Client: The target is a bacterial Trm112 family protein: MPTVAPDLVEILICPETKQPVRLMNAAELSRLNERIRGGALRNRGGGEVKQELAEALVREDGRVAYPVDDGIPVMLVEESIELG

The starting antibody Fv, numbered sequentially along each chain, is: VH: EVQLVQSGAEVKKPGASVKVSCKASGYTFTDYYTHWVRQAPGQGLEWIGGINPKFGLKKYRQKFQGRVTMTADTSTSTVYMELSSLRSEDTAVYYCAREYDDEVNVFDRSYLDVWGQGTLVTVSS VL: DVQVTQSPSSLSASVGDRVTITCRSSQSFSEDLASALLSWYLHKPGKAPQLLIYEASNRASGVPDRFSGSGSGTDFTLTISSLQPEDFATYYCMQSSRSLYTFGQGTKVEIK

Predicted starting complex, target first:
């Protein structure tokens, strides 16, 4: 399965705030996937998040995550997930 | 015309603070980070930090953490940089500069496309 | 933090000379990605710095064709193909990394 290139992550920024992002660690990802499995999670565009994520990127401030789909970062504000 | 205009020269004693202003015009102020860069006599350019006025986000070079504060006033399109506990090595010309930005940019490929005229800060006893 | 080293620290040249300035970054990125992070600036005494080159090789608006940038990975070059009287200045490269910006120490180009 493709995974996101580490050096790509080093240069990615949030399109909203321009803050850098990093790969979620396993604990962070597990907590996000628990929310996804709970069945009521919506992204910032209002879309339902139904599939658990193999990878995600978290913004430097810890407040937003961007999904990674088959090794490809989805750097769209409307696809991002608030982390609380 | 895109323009950054800074406040005038300052003379300060060691231990004091200085606050330099940078007024933006000709563009949507809140869409851009504004950065501060200084040059001490005989030295090169040194990045101090930057601020995004829309979100109030700030990032400072580690050596300035605890001594620098950047603020923005969106009603006047003005950025301020305050440097406290001044020392003689803080004598420098301080520049503000705008970070170029593409609204959909997702890569950290930033550069400083518009610069203010500079503000000389002299720290002497 | 990224370290950025310029070479030479100064040089003397005549009008019409070809001038080459190099910039080396301590940050290890893939060659394609590293180019995106590098820009070049011109600074004359008493004036604000001026952007010359962004993303390693793109000339900023209004910058004459005699200025060119090249390089990738950790090594980058600014070339002035035929030095003009207005080109005597100090030149800086700058690299960004995770919203932190680092200037090289500068290269002073002086008239011979």
């Amino acid at each position: 399965m493709p995974t996101v290139a580490p050096d790509l992550v080093e240069i990615l920024i949030c399109p909203e705030t321009k803050q850098p992002v990093r790969l979620m660690n396993a604990a962070e990802l597990s907590r996000l996937n628990e929310r996804i499995r709970g069945g009521a999670l919506r992204n910032r565009g209002g879309g339902e998040v139904k599939q658990e994520l193999a990878e995600a990127l978290v913004r430097e401030d810890g407040r937003v995550a961007y999904p990674v789909d088959d090794g490809i970062p989805v750097m769209l504000v409307e696809e991002s997930i608030e982390l609380g | 015309e895109v323009q950054l205009v800074q406040s005038g020269a300052e003379v300060k004693k060691p231990g004091a603070s200085v606050k330099v202003s940078c007024k933006a015009s000709g563009y949507t102020f809140t869409d851009y980070y504004t950065h501060w860069v200084r040059q001490a006599p005989g030295q090169g350019l040194e990045w101090i930090g930057g601020i995004n006025p829309k979100f109030g986000l700030k990032k400072y070079r580690q050596k300035f953490q605890g001594r620098v504060t950047m603020t923005a006033d969106t009603s006047t399109s003005t950025v301020y940089m305050e440097l406290s506990s001044l020392r003689s090595e803080d004598t420098a010309v301080y520049y503000c500069a705008r970070e170029y930005d593409d609204e959909v940019n997702v890569f950290d490929r930033s550069y400083l496309d518009v610069w203010g005229q500079g503000t000389l800060v002299t720290v002497s006893s | 933090d990224v370290q950025v080293t310029q070479s030479p620290s100064s040089l003397s040249a005549s009008v019409g000379d070809r001038v080459t300035i190099t910039c080396r970054s301590s940050q290890s990125f893939s060659e394609d990605l590293a180019s995106a992070l590098l820009s070049w600036y011109l600074h004359k005494p008493g004036k604000a710095p001026q952007l010359l080159i962004y993303e390693a090789s793109n000339r900023a608006s209004g910058v004459p064709d005699r200025f060119s940038g090249s390089g990738s990975g950790t090594d980058f070059t600014l070339t002035i193909s035929s030095l003009q009287p207005e080109d005597f200045a100090t030149y800086y490269c700058m690299q960004s990394s995770r919203s932190l910006y680092t200037f090289g120490q500068g290269t002073k180009v002086e008239i011979k």

Consultant: All structures and effects discussed here are computed, not measured by experiment.

Client: What does heavy-chain Y33E do?

Consultant: Y33, in CDR-H1, hydrogen-bonds to the backbone of target T17 and rests against target K18. The replacement is predicted to be deleterious. No reliable bound structure emerges, so the reason is uncertain, but glutamate has neither the ring nor the hydroxyl that tyrosine offers this loop.

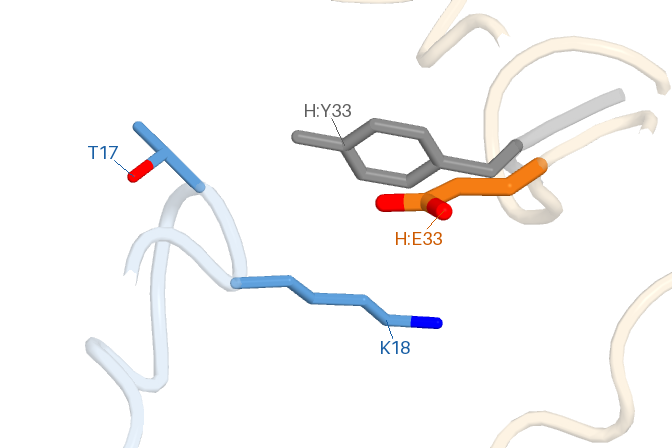
Heavy-chain Y33E beside T17 and K18, with the old side chain gray, the new one orange and target residues blue. The close-ups each come from a single predicted structure, whose polar contacts are dashed; the text counts only contacts that most of the models share.

Client: And heavy-chain F55Y?

Consultant: F55, in CDR-H2, lies against target loop residues E16 and T17. Predicted binding is essentially unchanged. Tyrosine keeps both contacts, suggesting that the ring does the work and the hydroxyl adds little.

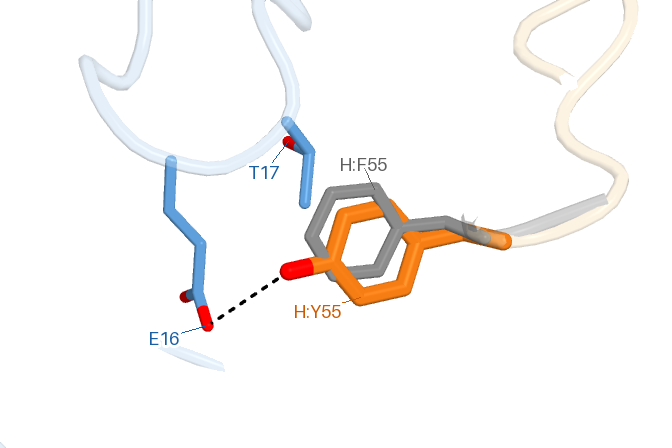
Heavy-chain F55Y with target E16 and T17.

Client: What about heavy-chain F107L with light-chain F29I?

Consultant: F107, in CDR-H3, contacts target I11 and L12, while F29, in CDR-L1, meets target E10 and I11. The pair is predicted to be neutral. Leucine retains only I11, and isoleucine merely grazes its two partners, so neither ring seems essential.

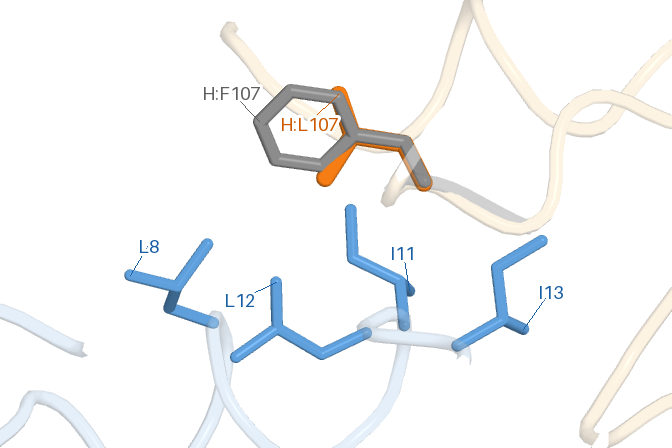
Heavy-chain F107L with target L8, I11, L12 and I13.

Client: How does heavy-chain Y33A fare with light-chain R98Y?

Consultant: Y33 holds target T17 and K18. R98, in CDR-L3, forms a salt bridge with target E10, touches P20 and hydrogen-bonds to the V21 backbone. The predicted effect is strongly negative, and the complex cannot be modelled with confidence. Removing polar anchors from both chains probably explains it, though their shares cannot be separated.

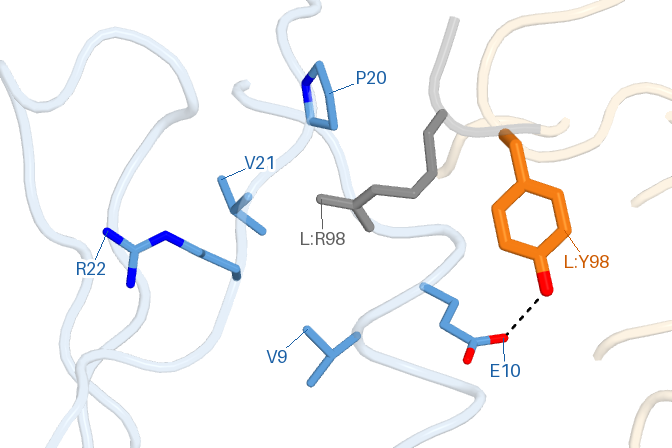
Light-chain R98Y with target V9, E10, P20, V21 and R22.

Client: What happens with heavy-chain D108L?

Consultant: D108, in CDR-H3, makes a backbone-to-backbone hydrogen bond with target I11 and leans on I11 and I13. This candidate is level by the score, so the starting design remains the current lead. Leucine preserves those contacts, as a main-chain bond needs no particular side chain. Nearby, heavy-chain F107 gains target L8 and heavy-chain V106 loses target L12.

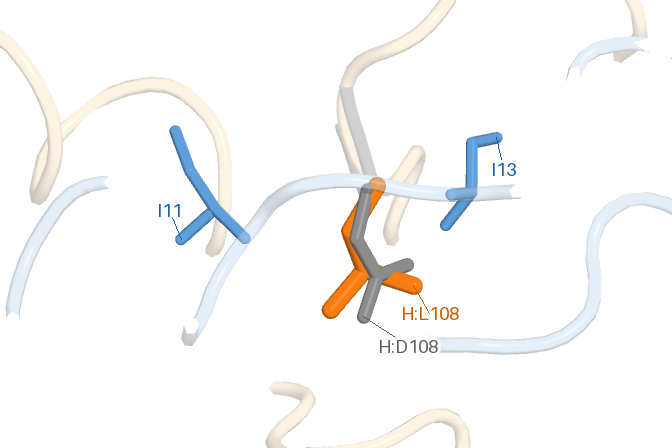
Heavy-chain D108L with target I11 and I13.

Client: And light-chain L33I?

Consultant: L33, in CDR-L1, sits against D7 and I11 of the target helix. The predicted effect is neutral. Isoleucine, similarly sized and equally nonpolar, reaches the same residues. Heavy-chain F107 picks up target L8, while heavy-chain D108 releases target I13.

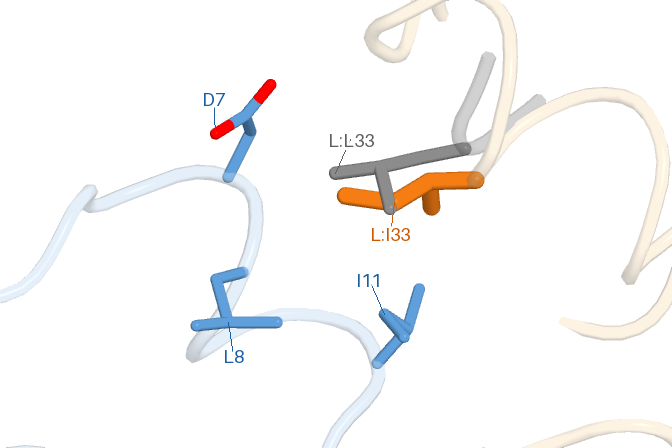
Light-chain L33I with target D7, L8 and I11.

Client: What does light-chain S99K do?

Consultant: S99, in CDR-L3, only brushes target K18 and P20. Predicted binding is improved, and this candidate becomes the current lead. Lysine lies along target I13, K18 and P20, while heavy-chain D108 gives up I13 and heavy-chain F107 gains L8. No new salt bridge appears, so the benefit probably comes from lysine's long hydrocarbon stem covering surface that serine cannot reach.

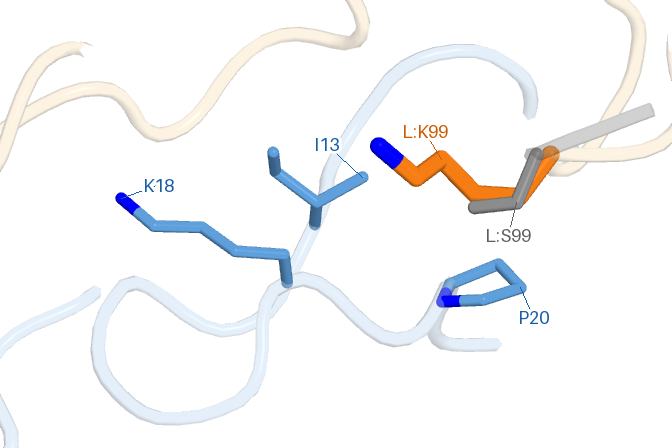
Light-chain S99K with target I13, K18 and P20.

Client: On that background, what about light-chain F29G?

Consultant: Here F29 contacts target E10. The replacement is predicted to be neutral and is not kept. Glycine has just a faint contact with target D7, again suggesting that this ring contributes little.

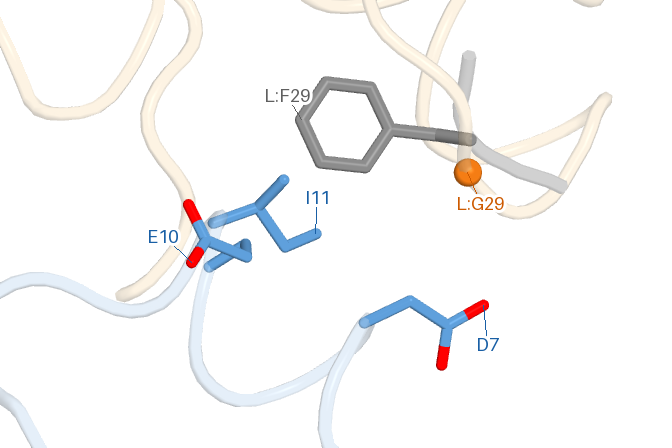
Light-chain F29G with target D7, E10 and I11.

Client: And light-chain K99L?

Consultant: K99 spans target I13, K18 and P20. With leucine, predicted binding is reduced. It keeps K18 and P20 but cedes I13 to heavy-chain D108. Reach apparently matters more here than hydrophobicity alone.

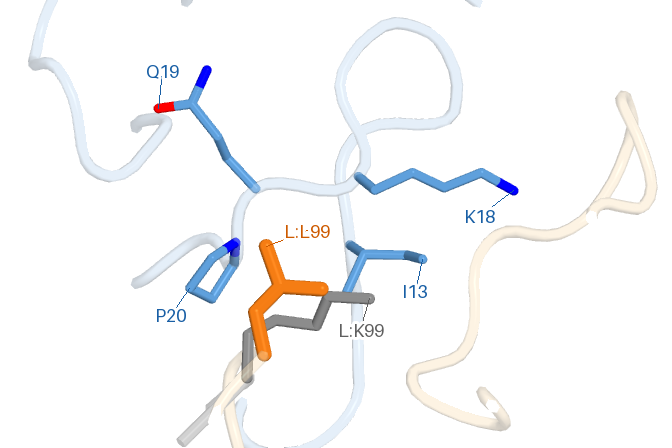
Light-chain K99L with target I13, K18, Q19 and P20.

Client: How does heavy-chain V106L compare?

Consultant: V106, in CDR-H3, pairs its backbone with that of target I13 and nestles against target P15 and M75. The candidate is inferior by the score. Leucine makes the same contacts, so they do not explain the drop; the smaller, beta-branched valine may simply fit better.

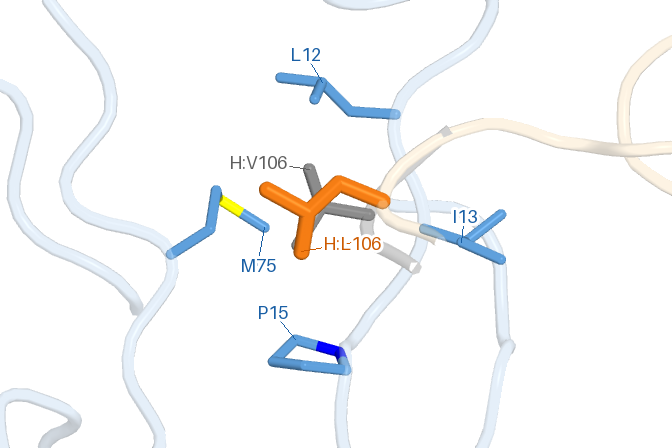
Heavy-chain V106L with target L12, I13, P15 and M75.

Client: What about heavy-chain V104G/F107L?

Consultant: V104, also in CDR-H3, has no consistent target contact, while F107 covers target L8, I11 and L12. The predicted effect is strongly positive, and both replacements join the current lead. Glycine skims target P15 and K18, and leucine keeps only I11, so contacts hardly account for the gain. Glycine may let the loop bend more favorably. F107L also appears in an earlier neutral pair, but neither replacement is tested alone, so the credit stays shared.

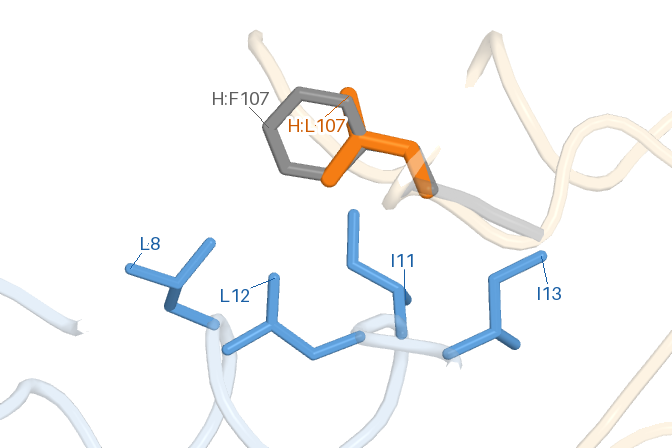
Heavy-chain F107L with target L8, I11, L12 and I13.

Client: And light-chain A36L?

Consultant: A36, in CDR-L1, does not reliably reach the target. The replacement is predicted to be beneficial and is carried forward. Leucine makes only glancing contact with target I11. It may help enclose that side chain or support its own loop, but so light a touch leaves the reason uncertain.

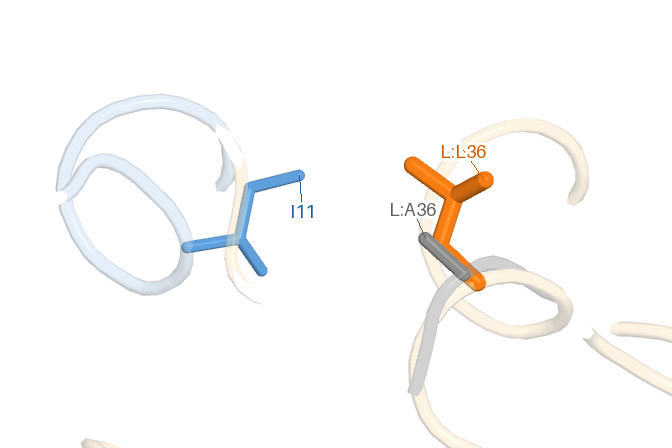
Light-chain A36L with target I11.

Client: What does heavy-chain N105S change?

Consultant: N105, in CDR-H3, lightly touches target I13, C14, P15 and K18. Predicted binding stays about the same. Serine skims those residues too, so either small polar side chain seems adequate.

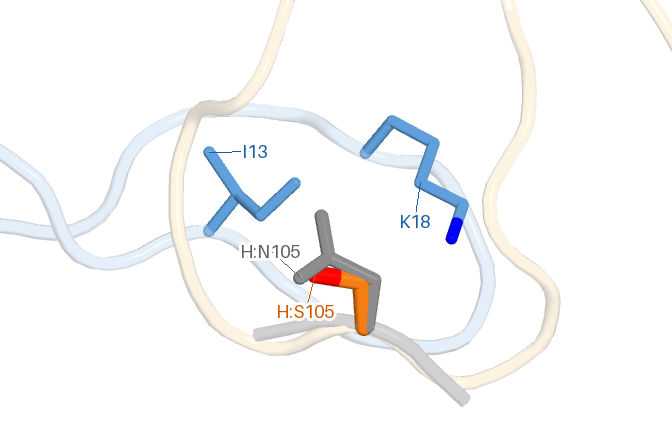
Heavy-chain N105S with target I13 and K18.

Client: How does heavy-chain D108L fare in the current lead?

Consultant: D108 now touches only target I11, with its backbone hydrogen bond intact. This time the predicted effect is negative. Leucine keeps those interactions and adds target I13, and heavy-chain N105 gains a backbone hydrogen bond to target K18. However, light-chain K99 loses I13 and light-chain L33 loses target L8. Leucine may compete with K99 for I13, which would explain why it is tolerated when light-chain position 99 is serine.

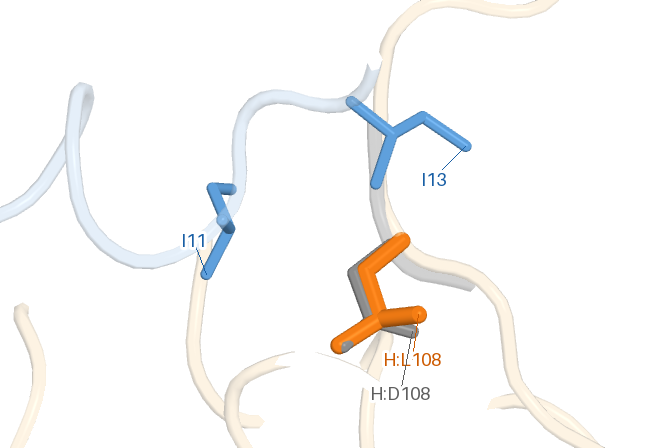
Heavy-chain D108L with target I11 and I13.

Client: And heavy-chain F55V/V106L?

Consultant: F55 covers target E16 and T17; V106 contacts target L12, P15 and M75 and bonds to the I13 backbone. Predicted binding is greatly reduced. V55 scarcely reaches T17, and L106 loses L12. Heavy-chain L57 also loses T17, light-chain L33 loses target L8, and a backbone hydrogen bond to target K18 shifts from heavy-chain D102 to N105. V106L is already unfavorable alone, and removing the ring probably compounds it.

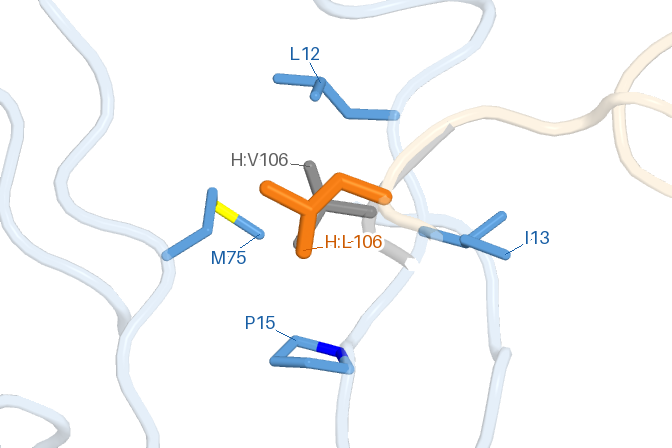
Heavy-chain V106L with target L12, I13, P15 and M75.

Client: What about light-chain Q27H?

Consultant: Q27, in CDR-L1, is in marginal contact with target E10. The candidate is comparable by the score. Histidine hydrogen-bonds to E10, and heavy-chain N105 to target K18, but light-chain S30 loses its backbone bond to target D7 and light-chain L33 loses target L8. The gains and losses plausibly cancel.

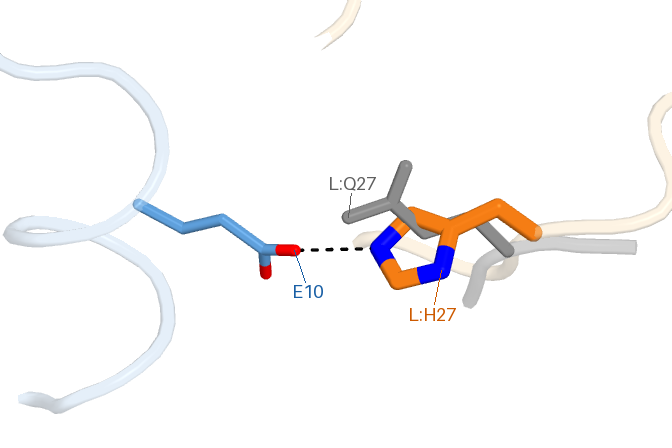
Light-chain Q27H with target E10.

Client: How does light-chain L33W/L36I do?

Consultant: L33 lies across target D7, L8 and I11, and L36 just reaches I11. Together the replacements are predicted to be neutral. Tryptophan covers the same helix residues, while isoleucine makes no lasting contact. Position 33 appears to have room for bulk, without evident reward.

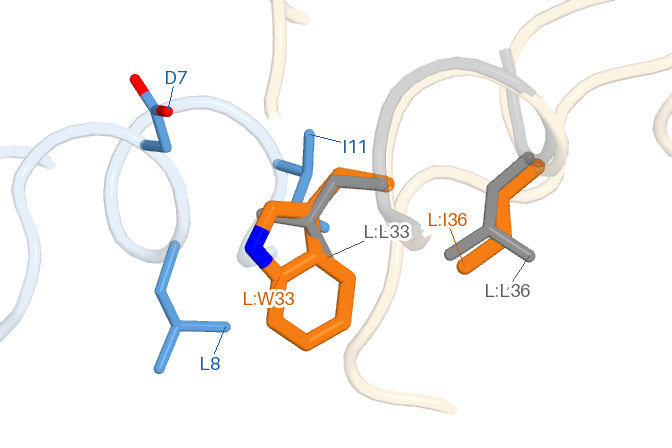
Light-chain L33W/L36I with target D7, L8 and I11.

Client: And heavy-chain E103P/D108F?

Consultant: E103, in CDR-H3, has no stable target contact; D108 touches target I11 and bonds to its backbone. The pair is predicted to be deleterious. Proline stays clear of the target, while phenylalanine keeps the I11 interactions and adds I13. Light-chain R98 gains hydrogen bonds to the backbones of target V9 and E10, yet light-chain K99 and L33 lose I13 and L8, respectively. This resembles the crowding suspected for D108L, although proline could also strain the loop.

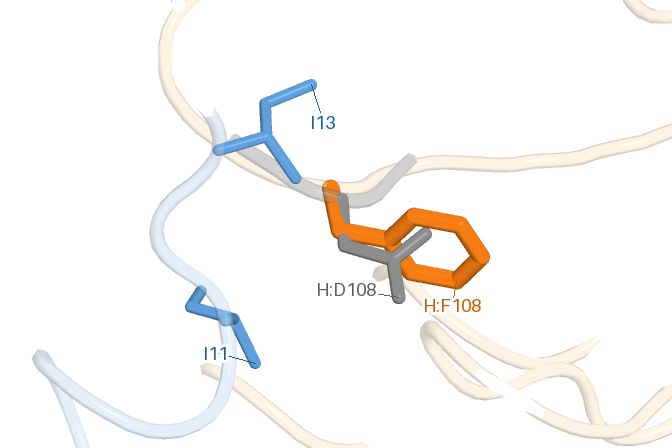
Heavy-chain D108F with target I11 and I13.

Client: Which candidate is best overall?

Consultant: The one combining heavy-chain V104G/F107L with light-chain S99K/A36L. It is far superior to the start by the score, with a confidently modelled interface: VH: EVQLVQSGAEVKKPGASVKVSCKASGYTFTDYYTHWVRQAPGQGLEWIGGINPKFGLKKYRQKFQGRVTMTADTSTSTVYMELSSLRSEDTAVYYCAREYDDEGNVLDRSYLDVWGQGTLVTVSS VL: DVQVTQSPSSLSASVGDRVTITCRSSQSFSEDLASLLLSWYLHKPGKAPQLLIYEASNRASGVPDRFSGSGSGTDFTLTISSLQPEDFATYYCMQSSRKLYTFGQGTKVEIK

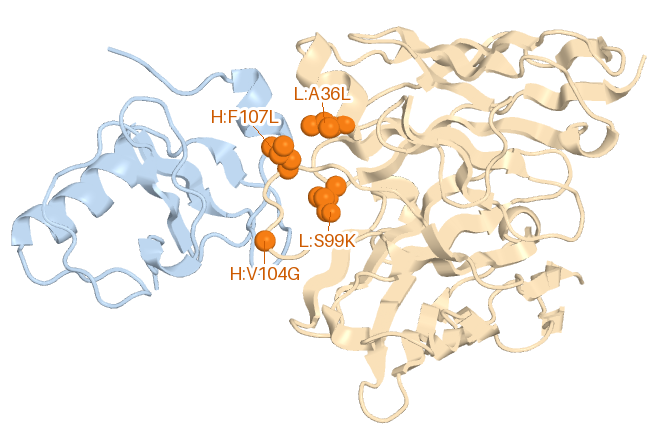
The whole final complex, with the target pale blue, the binder pale orange and side chains that differ from the start as orange spheres.

Client: So what does this target want from a binder?

Consultant: The predictions favor nonpolar side chains around target I11, supplied by heavy-chain L107 and light-chain L33 and L37, with L36 at the rim. Heavy-chain V106 and D108 pair their backbones with target I13 and I11, and the compact valine also fits against P15 and M75.

Along the target loop from E16 to Q19, they favor aromatic rings at heavy-chain 33 and 55, and a long side chain, lysine, at light-chain 99 to span target I13, K18 and P20. Light-chain R98 holds the target V21 backbone. Heavy-chain D101 and K59 form salt bridges with target K18 and E60, though no candidate tests them. Glycine at heavy-chain 104 is favored together with leucine at 107.

The predictions argue against glutamate at heavy-chain 33, leucine at heavy-chain 106, and bulky hydrophobic residues at heavy-chain 108 once light-chain K99 is present. Light-chain 27, 29 and 33 and heavy-chain 105 tolerate the replacements tried, and a new contact seems to help little when it displaces a useful one.